Scientist: The starting design is a 64-residue minibinder against a peptidyl-prolyl cis-trans isomerase from Pseudomonadota.

Target: MKKLLLSFSCLFFLVSCNQDTNIQNNLLESEKFLVTNLLNSGVVELESGLQYLVLDSVNFEEAHPKLTDTITADFHGTLINGKVFWSSVEMGEPLTIQLSKLIPGCQKVISYMREGDRWRVFIHPDLAYGEEGRPTIPPNSALIFDIELFSFRSDI

Starting binder: MSNPDLAEQAMAEFRREYEKIMAKREGMSEEELEKAIRRLQRRYLKKYGIMVANDEDFDDLDAQ

The predicted pose of the binder on its target:
């Protein structure tokens, strides 16, 4: 048998080595994306590493969710390269969850939204999954969420 | 070890499971269908550790 299997194994090793370098490059790309994104019309920086763009706003109330409230919202989440890592919109079922259980960026931005808001939100990795990442979210990934807030309620 | 296509593969897997539920929908009430889809959604979020900040909070997602 030829040594074709050994050549294939060597290719996998080279890809693995490049992944460690990509961790640092991904942070730089995430931060460059966020800096550049502030130049886009309508983008507002809520705090360092947290930006939003209002896509639609149909509001009859001025109340905002509190961290202890249960929210119901649609989320469409992508990496900065456009790949979808999760979408409740594609699932046909909004997410109902206590606001305090979400990642920090979502907790903060949703506390500024009102029922009927649809915002595009841009979140630095430090307010999401950081250097650890998740299986579908590489280390140091900025996240982009389209969030539509349908309702919230106090369970107290 | 990261896989740059894992997000796309994960969503494709989820869509296949969603289609299996929808194929059975005529034998389900509206409430049963919503519950099945919600259970699939929560299983996906738990499997990939997304949306929820702490691992212990995933158990709360399953408590219903």
């Amino acid at each position: 048998m030829k040594k074709l299997l050994l050549s294939f194994s060597c290719l996998f090793f080279l890809v693995s080595c490049n992944q460690d370098t990509n961790i640092q490059n991904n942070l730089l790309e995430s931060e460059k994306f966020l800096v550049t994104n502030l130049l886009n019309s309508g983008v507002v920086e809520l705090e360092s590493g947290l930006q939003y763009l209002v896509l639609d706003s149909v509001n009859f109330e001025e109340a905002h969710p509190k961290l202890t409230d249960t929210i119901t919202a649609d989320f469409h989440g992508t990496l900065i390269n456009g790949k979808v890592f999760w979408s409740s919109v594609e699932m046909g079922e909004p997410l109902t969850i206590q606001l305090s259980k979400l990642i920090p960026g979502c907790q903060k931005v949703i506390s500024y939204m009102r029922e009927g808001d649809r915002w595009r939100v841009f979140i630095h990795p430090d307010l999401a999954y950081g250097e650890e990442g998740r299986p579908t979210i590489p280390p140091n990934s900025a996240l982009i969420f389209d969030i539509e807030l349908f309702s919230f309620r106090s369970d107290i | 070890m990261s896989n740059p296509d894992l997000a796309e593969q994960a969503m494709a897997e989820f869509r296949r499971e969603y289609e299996k539920i929808m194929a059975k929908r005529e034998g389900m009430s509206e409430e049963e269908l919503e519950k099945a889809i919600r259970r699939l959604q929560r299983r996906y979020l738990k499997k990939y550790g997304i949306m929820v900040a702490n691992d212990e909070d995933f158990d709360d997602l399953d408590a219903q």

How does it sit?

Colleague: All structures and binding outcomes here are computed, with no experiment behind them. The binder has two helices and a trailing loop. Met11 on its first helix, Gln41, Tyr44 and Leu45 on its second, and Ile50 in the loop gather around the target's Trp86. The binder's Met51 nestles among the target's Phe75, Trp86, Leu95, Leu102 and Phe145, while the loop's backbone hydrogen-bonds to Lys101, Ile103, Tyr129 and Arg134. Salt bridges line the edges. Each trial is compared with the parent, the best design so far.

Scientist: What happens with K35R, Y44I and D60S?

Colleague: Computed binding goes down sharply, so the parent stays. The binder's Tyr44 rests on the target's Trp86 and Met91 and hydrogen-bonds to the Phe85 backbone, Asp60 pairs with the target's Lys101, and Lys35 has no lasting partner. Losing both the hydroxyl and the acid may matter, but the variant has no reliable pose to inspect.

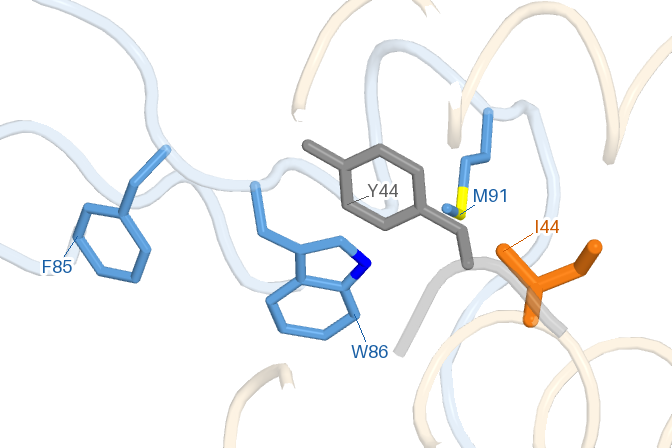
Y44I beside the target's Phe85, Trp86 and Met91, with the old side chain gray, the new one orange and target residues blue. Only one of the repeated predictions is pictured each time, with dashes for its possible hydrogen bonds; some don't hold up in repeat predictions, and the text doesn't count them.

Scientist: And F14Y with Q41E, one on each helix?

Colleague: Predicted affinity falls, and both are dropped. In the parent, Phe14 lies against the target's Met91, and Gln41 touches Trp86 and Met91 while bonding to the Glu93 backbone. The new placement is uncertain, but glutamate would lose the amide's hydrogen-bond donor and put a negative charge near an acidic target residue.

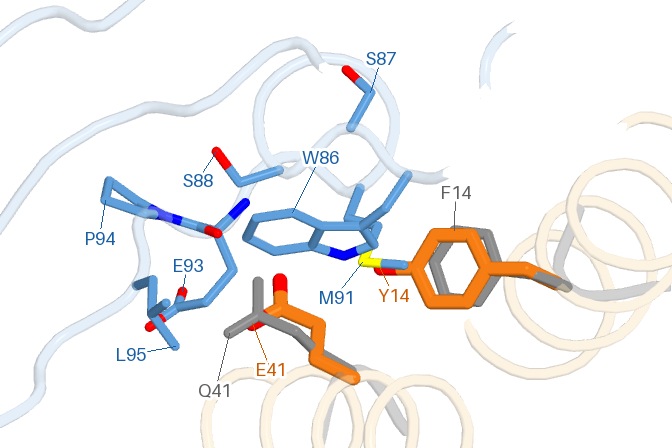
Q41E and F14Y laid onto the parent's pose, near the target's Trp86, Met91 and Glu93.

Scientist: How about R38I, G49L and D57N?

Colleague: The modelled interaction gets much weaker, and none is kept. The binder's Arg38 normally pairs with the target's Glu93, Asp57 lies against Lys101, and Gly49 makes the backbone bond to Arg134. Leucine might crowd that stretch of loop, though with three swaps and no trustworthy pose, that is a guess.

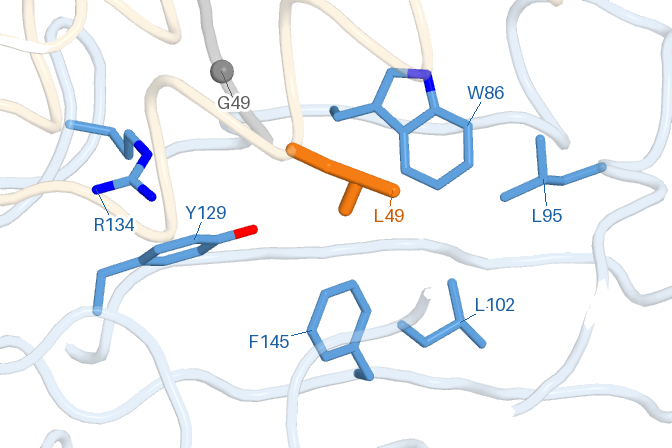
G49L laid onto the parent's pose, near the target's Trp86, Tyr129 and Arg134.

Scientist: What do L6E and M51Y do?

Colleague: That variant is predicted to bind far more weakly, so the parent stands. No clear pose emerges, but both swaps disturb nonpolar contacts. Glutamate puts a charge where the binder's Leu6 covers the target's Pro135 and Thr136, and tyrosine brings a rigid ring and a hydroxyl to the greasy pocket that Met51 fills.

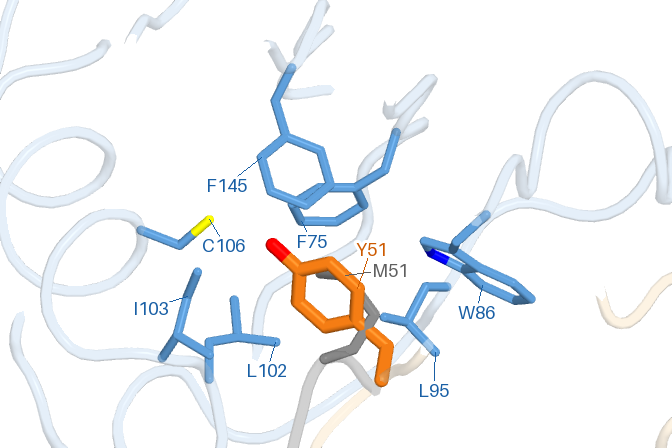
M51Y among the target's Phe75, Trp86, Leu95, Leu102 and Phe145.

Scientist: Suppose two tyrosines change, with Y44F and Y48R.

Colleague: Predicted affinity falls steeply, and the pair is discarded. Phenylalanine cannot make Tyr44's hydrogen bond to the target's Phe85, and arginine replaces the ring that lies on the target's Pro135 and Thr136. Aromatic rings stack well on proline, so the latter could be costly, but the model cannot place this variant dependably.

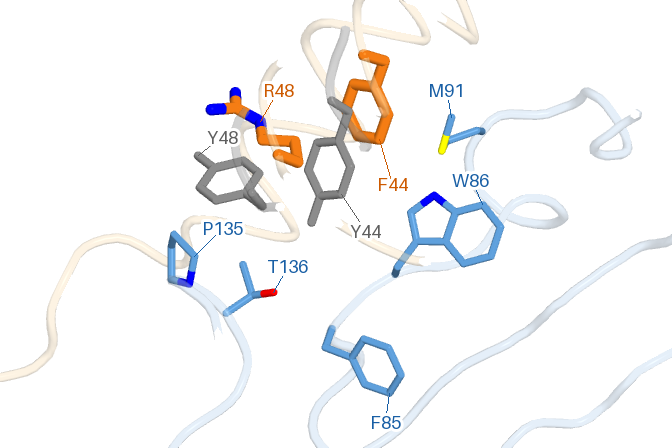
Y44F and Y48R with the target's Phe85, Trp86, Met91, Pro135 and Thr136.

Scientist: What about R42H and M51F?

Colleague: They are predicted to diminish binding greatly, leaving the parent in place and the variant's pose unresolved. Histidine may be too short for Arg42's hydrogen bond to the target's Thr96 backbone. Phenylalanine keeps binder position 51 hydrophobic, but cannot bend to fit a pocket as methionine can.

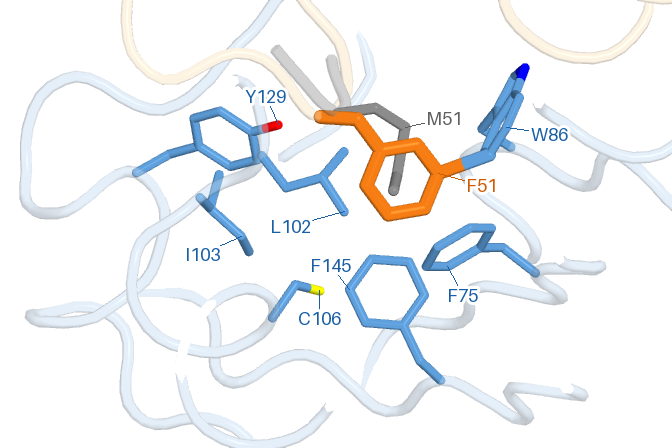
M51F surrounded by the target's Phe75, Trp86, Leu102, Tyr129 and Phe145.

Scientist: How do Q41M and V52A fare?

Colleague: Computed binding goes down, so neither carries forward. The binder's Met41 touches the target's Met91 and Glu93, but gives up glutamine's hydrogen bond and its contact with Trp86. Ala52 meets the target's Leu102, where valine only grazed its neighbours. However, the binder's Ile50 leaves Phe85 and Met51 loses its backbone bond to Ile103, suggesting a less well seated loop.

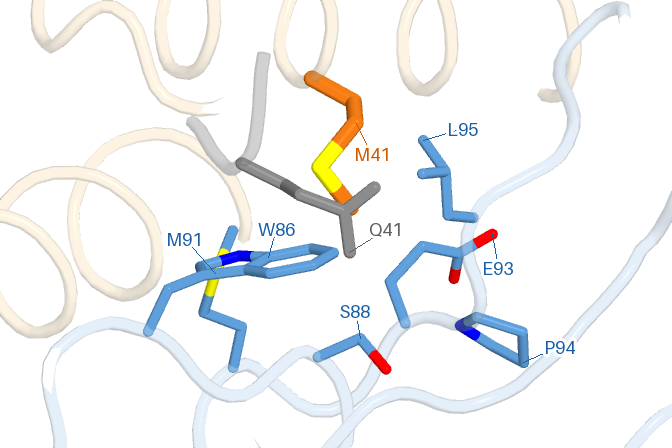
Q41M near the target's Trp86, Met91, Glu93 and Leu95.

Scientist: And M51F paired with I37Y?

Colleague: The modelled interaction gets far weaker, with no settled pose, and the parent remains. Tyrosine adds bulk where the binder's Ile37 meets the target's Glu93. Still, every variant with a ring at binder position 51 fares badly, which suggests the pocket prefers methionine, although that position never changes alone.

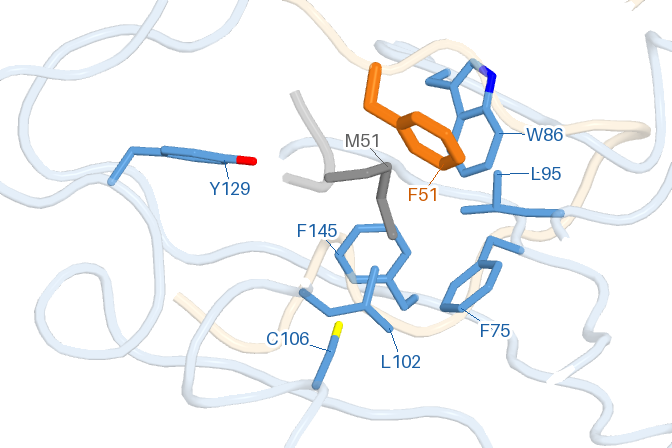
M51F laid onto the parent's pose, among the target's Phe75, Trp86, Leu95 and Phe145.

Scientist: What comes of A10M, I50V and A53G?

Colleague: Predicted affinity rises, making this the new parent. The binder's Ala10 only brushed the target's Thr136, whereas the longer Met10 reaches Trp86. Val50 keeps Trp86 but lets go of Phe85, and Gly53 retains the backbone bond to Lys101. Elsewhere, the binder's Tyr18 gains contact with Glu93, Tyr44 comes off Trp86, and Arg38 ends up near the target's like-charged Arg153. Methionine's added coverage of the tryptophan plausibly helps, but the swaps cannot be separated.

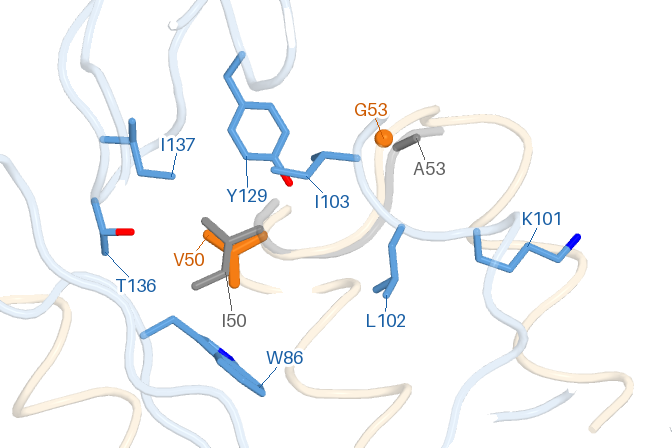
I50V and A53G with the target's Trp86, Lys101, Tyr129 and Ile137.

Scientist: What does this parent do with Y44I and G49P?

Colleague: It is predicted to bind more tightly, and both swaps carry forward. By now the binder's Tyr44 only skims the target's Met91, and Ile44 just skims Trp86, so there is little to lose, unlike in the first trial. Pro49 keeps the backbone bond to the target's Arg134 and may stiffen the loop. The contacts don't explain the gain, and Met51 even loses touch with the target's Leu95 and Leu102.

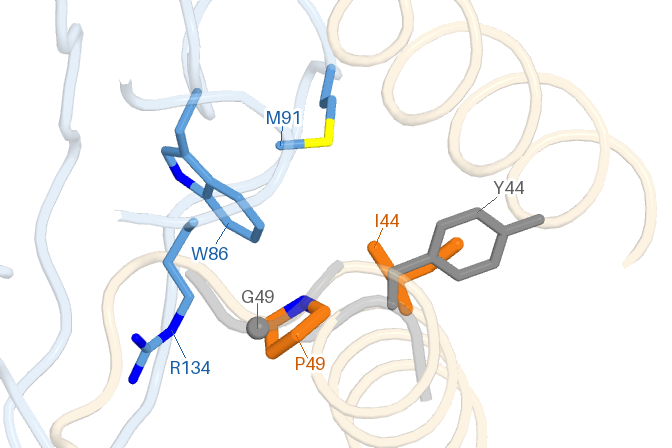
G49P and Y44I near the target's Trp86, Met91 and Arg134.

Scientist: How about Y18D and I44E?

Colleague: Computed binding goes down a long way, so both are rejected. The binder's Tyr18 lies against the target's Glu93 and hydrogen-bonds to it, whereas aspartate would likely repel it. Glu44 would put a charge beside the target's Trp86. Both explanations are tentative, since no convincing pose forms.

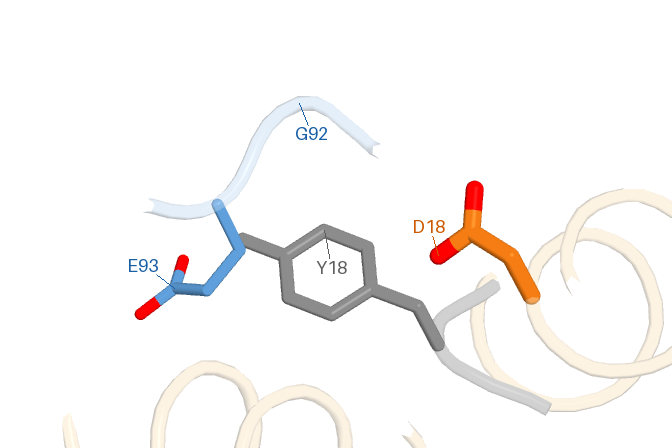
Y18D beside the target's Gly92 and Glu93.

Scientist: What about N3P and P4A, at the start of the first helix?

Colleague: Together they are predicted to boost binding, and this becomes the parent. Neither old residue holds a steady contact. Now the binder's Pro3 rests on the target's Thr136 and Pro138, and Ala4 lightly touches Lys83. Its Ala7 and Met11 regain Thr136 and Trp86, though Pro49 loses the bond to Arg134. Proline suits the start of a helix, and here it may also extend the nonpolar interface.

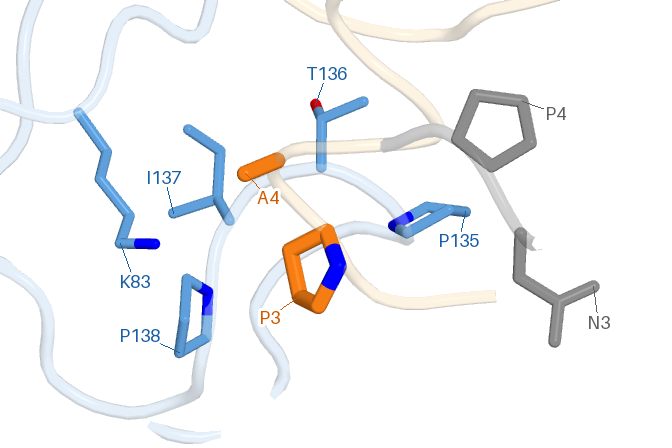
N3P and P4A, with the old binder laid onto the new pose, near the target's Lys83, Thr136 and Pro138.

Scientist: What follows from L6R, F14Y and V52F?

Colleague: Predicted affinity falls a great deal, and the parent is retained. Arginine puts a charge where Leu6 covers the target's Pro135 and Thr136, and Tyr14 adds a hydroxyl near Met91 and Glu93. Phenylalanine may be too large where the binder's Val52 touches Lys101 and bonds through its backbone to Tyr129. The pose is too uncertain to assign blame.

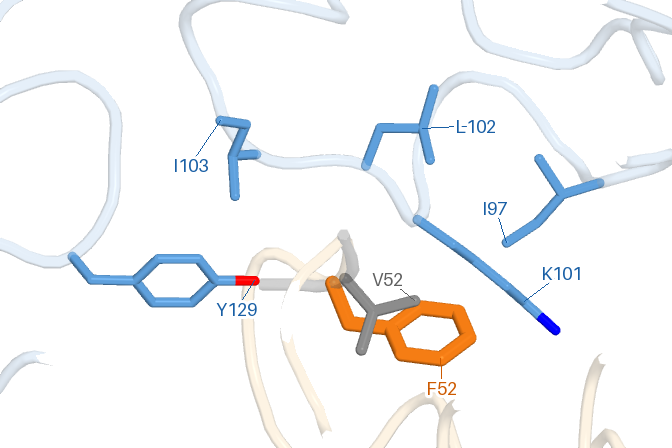
V52F near the target's Ile97, Lys101, Leu102 and Tyr129.

Scientist: And I37M, P49V and G53E?

Colleague: This variant is predicted to bind much more weakly and is set aside. Locally, little looks amiss: the binder's Met37 still meets the target's Glu93, Val49 sits closer against Arg134, and Glu53 keeps the Lys101 backbone bond while adding Pro104. But on the binder's first helix, Met11 leaves Trp86, Arg15 leaves Met91, and Tyr18 loses its bond to Glu93. The altered loop may shift the whole binder.

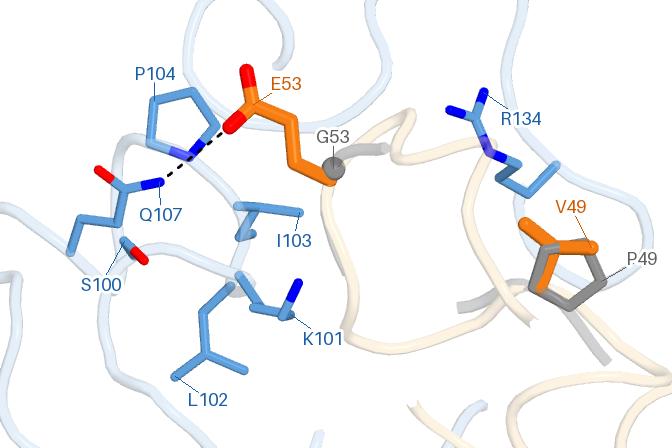
G53E and P49V with the target's Lys101, Pro104 and Arg134.

Scientist: What if I37M comes with P3R and F14Y?

Colleague: Computed binding is essentially unchanged, so the parent stays. The binder's Arg3 keeps proline's contacts and adds hydrogen bonds to the target's Arg134 and Pro135 backbone. Tyr14 gains a bond to Glu93 and Met37 still touches it, but Tyr18 loses its bond there and Gln41 loses one to the Pro94 backbone. Gains and losses may cancel. F14Y and I37M look tolerable here, which casts suspicion on their partners in earlier trials.

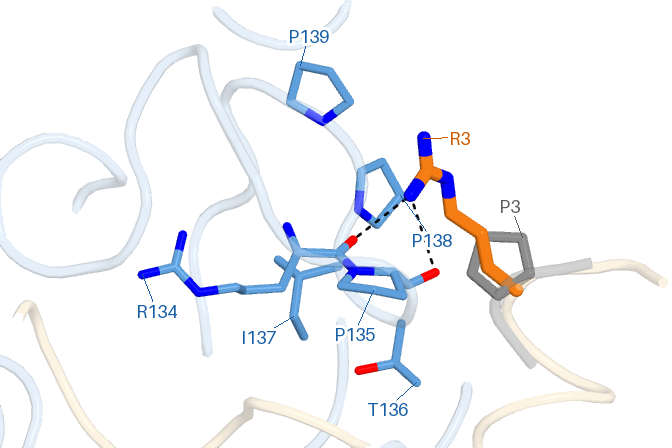
P3R along the target's Arg134, Pro135, Thr136, Ile137 and Pro138.

Scientist: What do R38I and D57E do?

Colleague: The modelled interaction gets stronger, and both are kept. The binder's Ile38 touches the target's Thr96 as arginine did, without a positive charge beside Arg153, which now pairs with the binder's Glu34. Glu57 trades aspartate's salt bridge with the target's Lys101 for a backbone hydrogen bond, and Glu56 takes up the bridge. Relieving repulsion probably contributes. In the earlier R38I trial, the arginine had a salt bridge to lose, and the accompanying swaps differed.

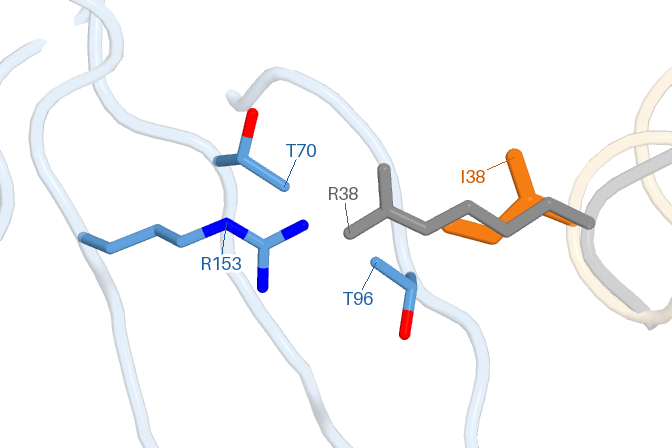
R38I beside the target's Thr70, Thr96 and Arg153.

Scientist: Which design comes out best overall?

Colleague: That one, carrying N3P, P4A, A10M, R38I, Y44I, G49P, I50V, A53G and D57E. Its interface is confidently modelled, and it is predicted to bind far more tightly than the start.

Final binder: MSPADLAEQMMAEFRREYEKIMAKREGMSEEELEKAIIRLQRRILKKYPVMVGNDEEFDDLDAQ

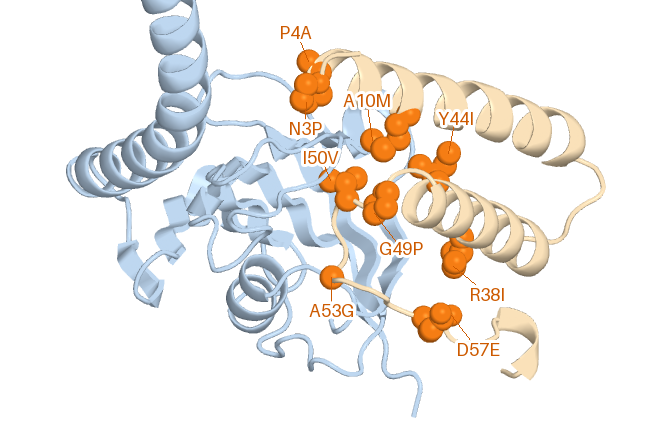
The whole final complex, with the target pale blue, the binder pale orange and side chains that differ from the start as orange spheres.

Scientist: So what does this target want from a binder?

Colleague: The predictions favor nonpolar side chains around the target's Trp86, from binder positions 10, 11, 45 and 50, with flexible Met51 reaching Phe75 and Phe145. They favor a loop whose backbone bonds to the target's Lys101, Ile103 and Tyr129, with Pro49 and Gly53 in the best version. Binder Pro3, Leu6 and Ala7 cover the target's loop around Thr136, while Tyr18 and Gln41 supply hydrogen bonds to Glu93 and the nearby backbone. At the edges, acidic residues suit the target's Lys101 and Arg153, and neutral Ile38 avoids repelling the latter.

Since swaps always come in groups, the warnings are inferences. The predictions argue against rings at binder positions 51 and 52, charges at 6, acids at 18, 41 and 44, and losing the ring at 48.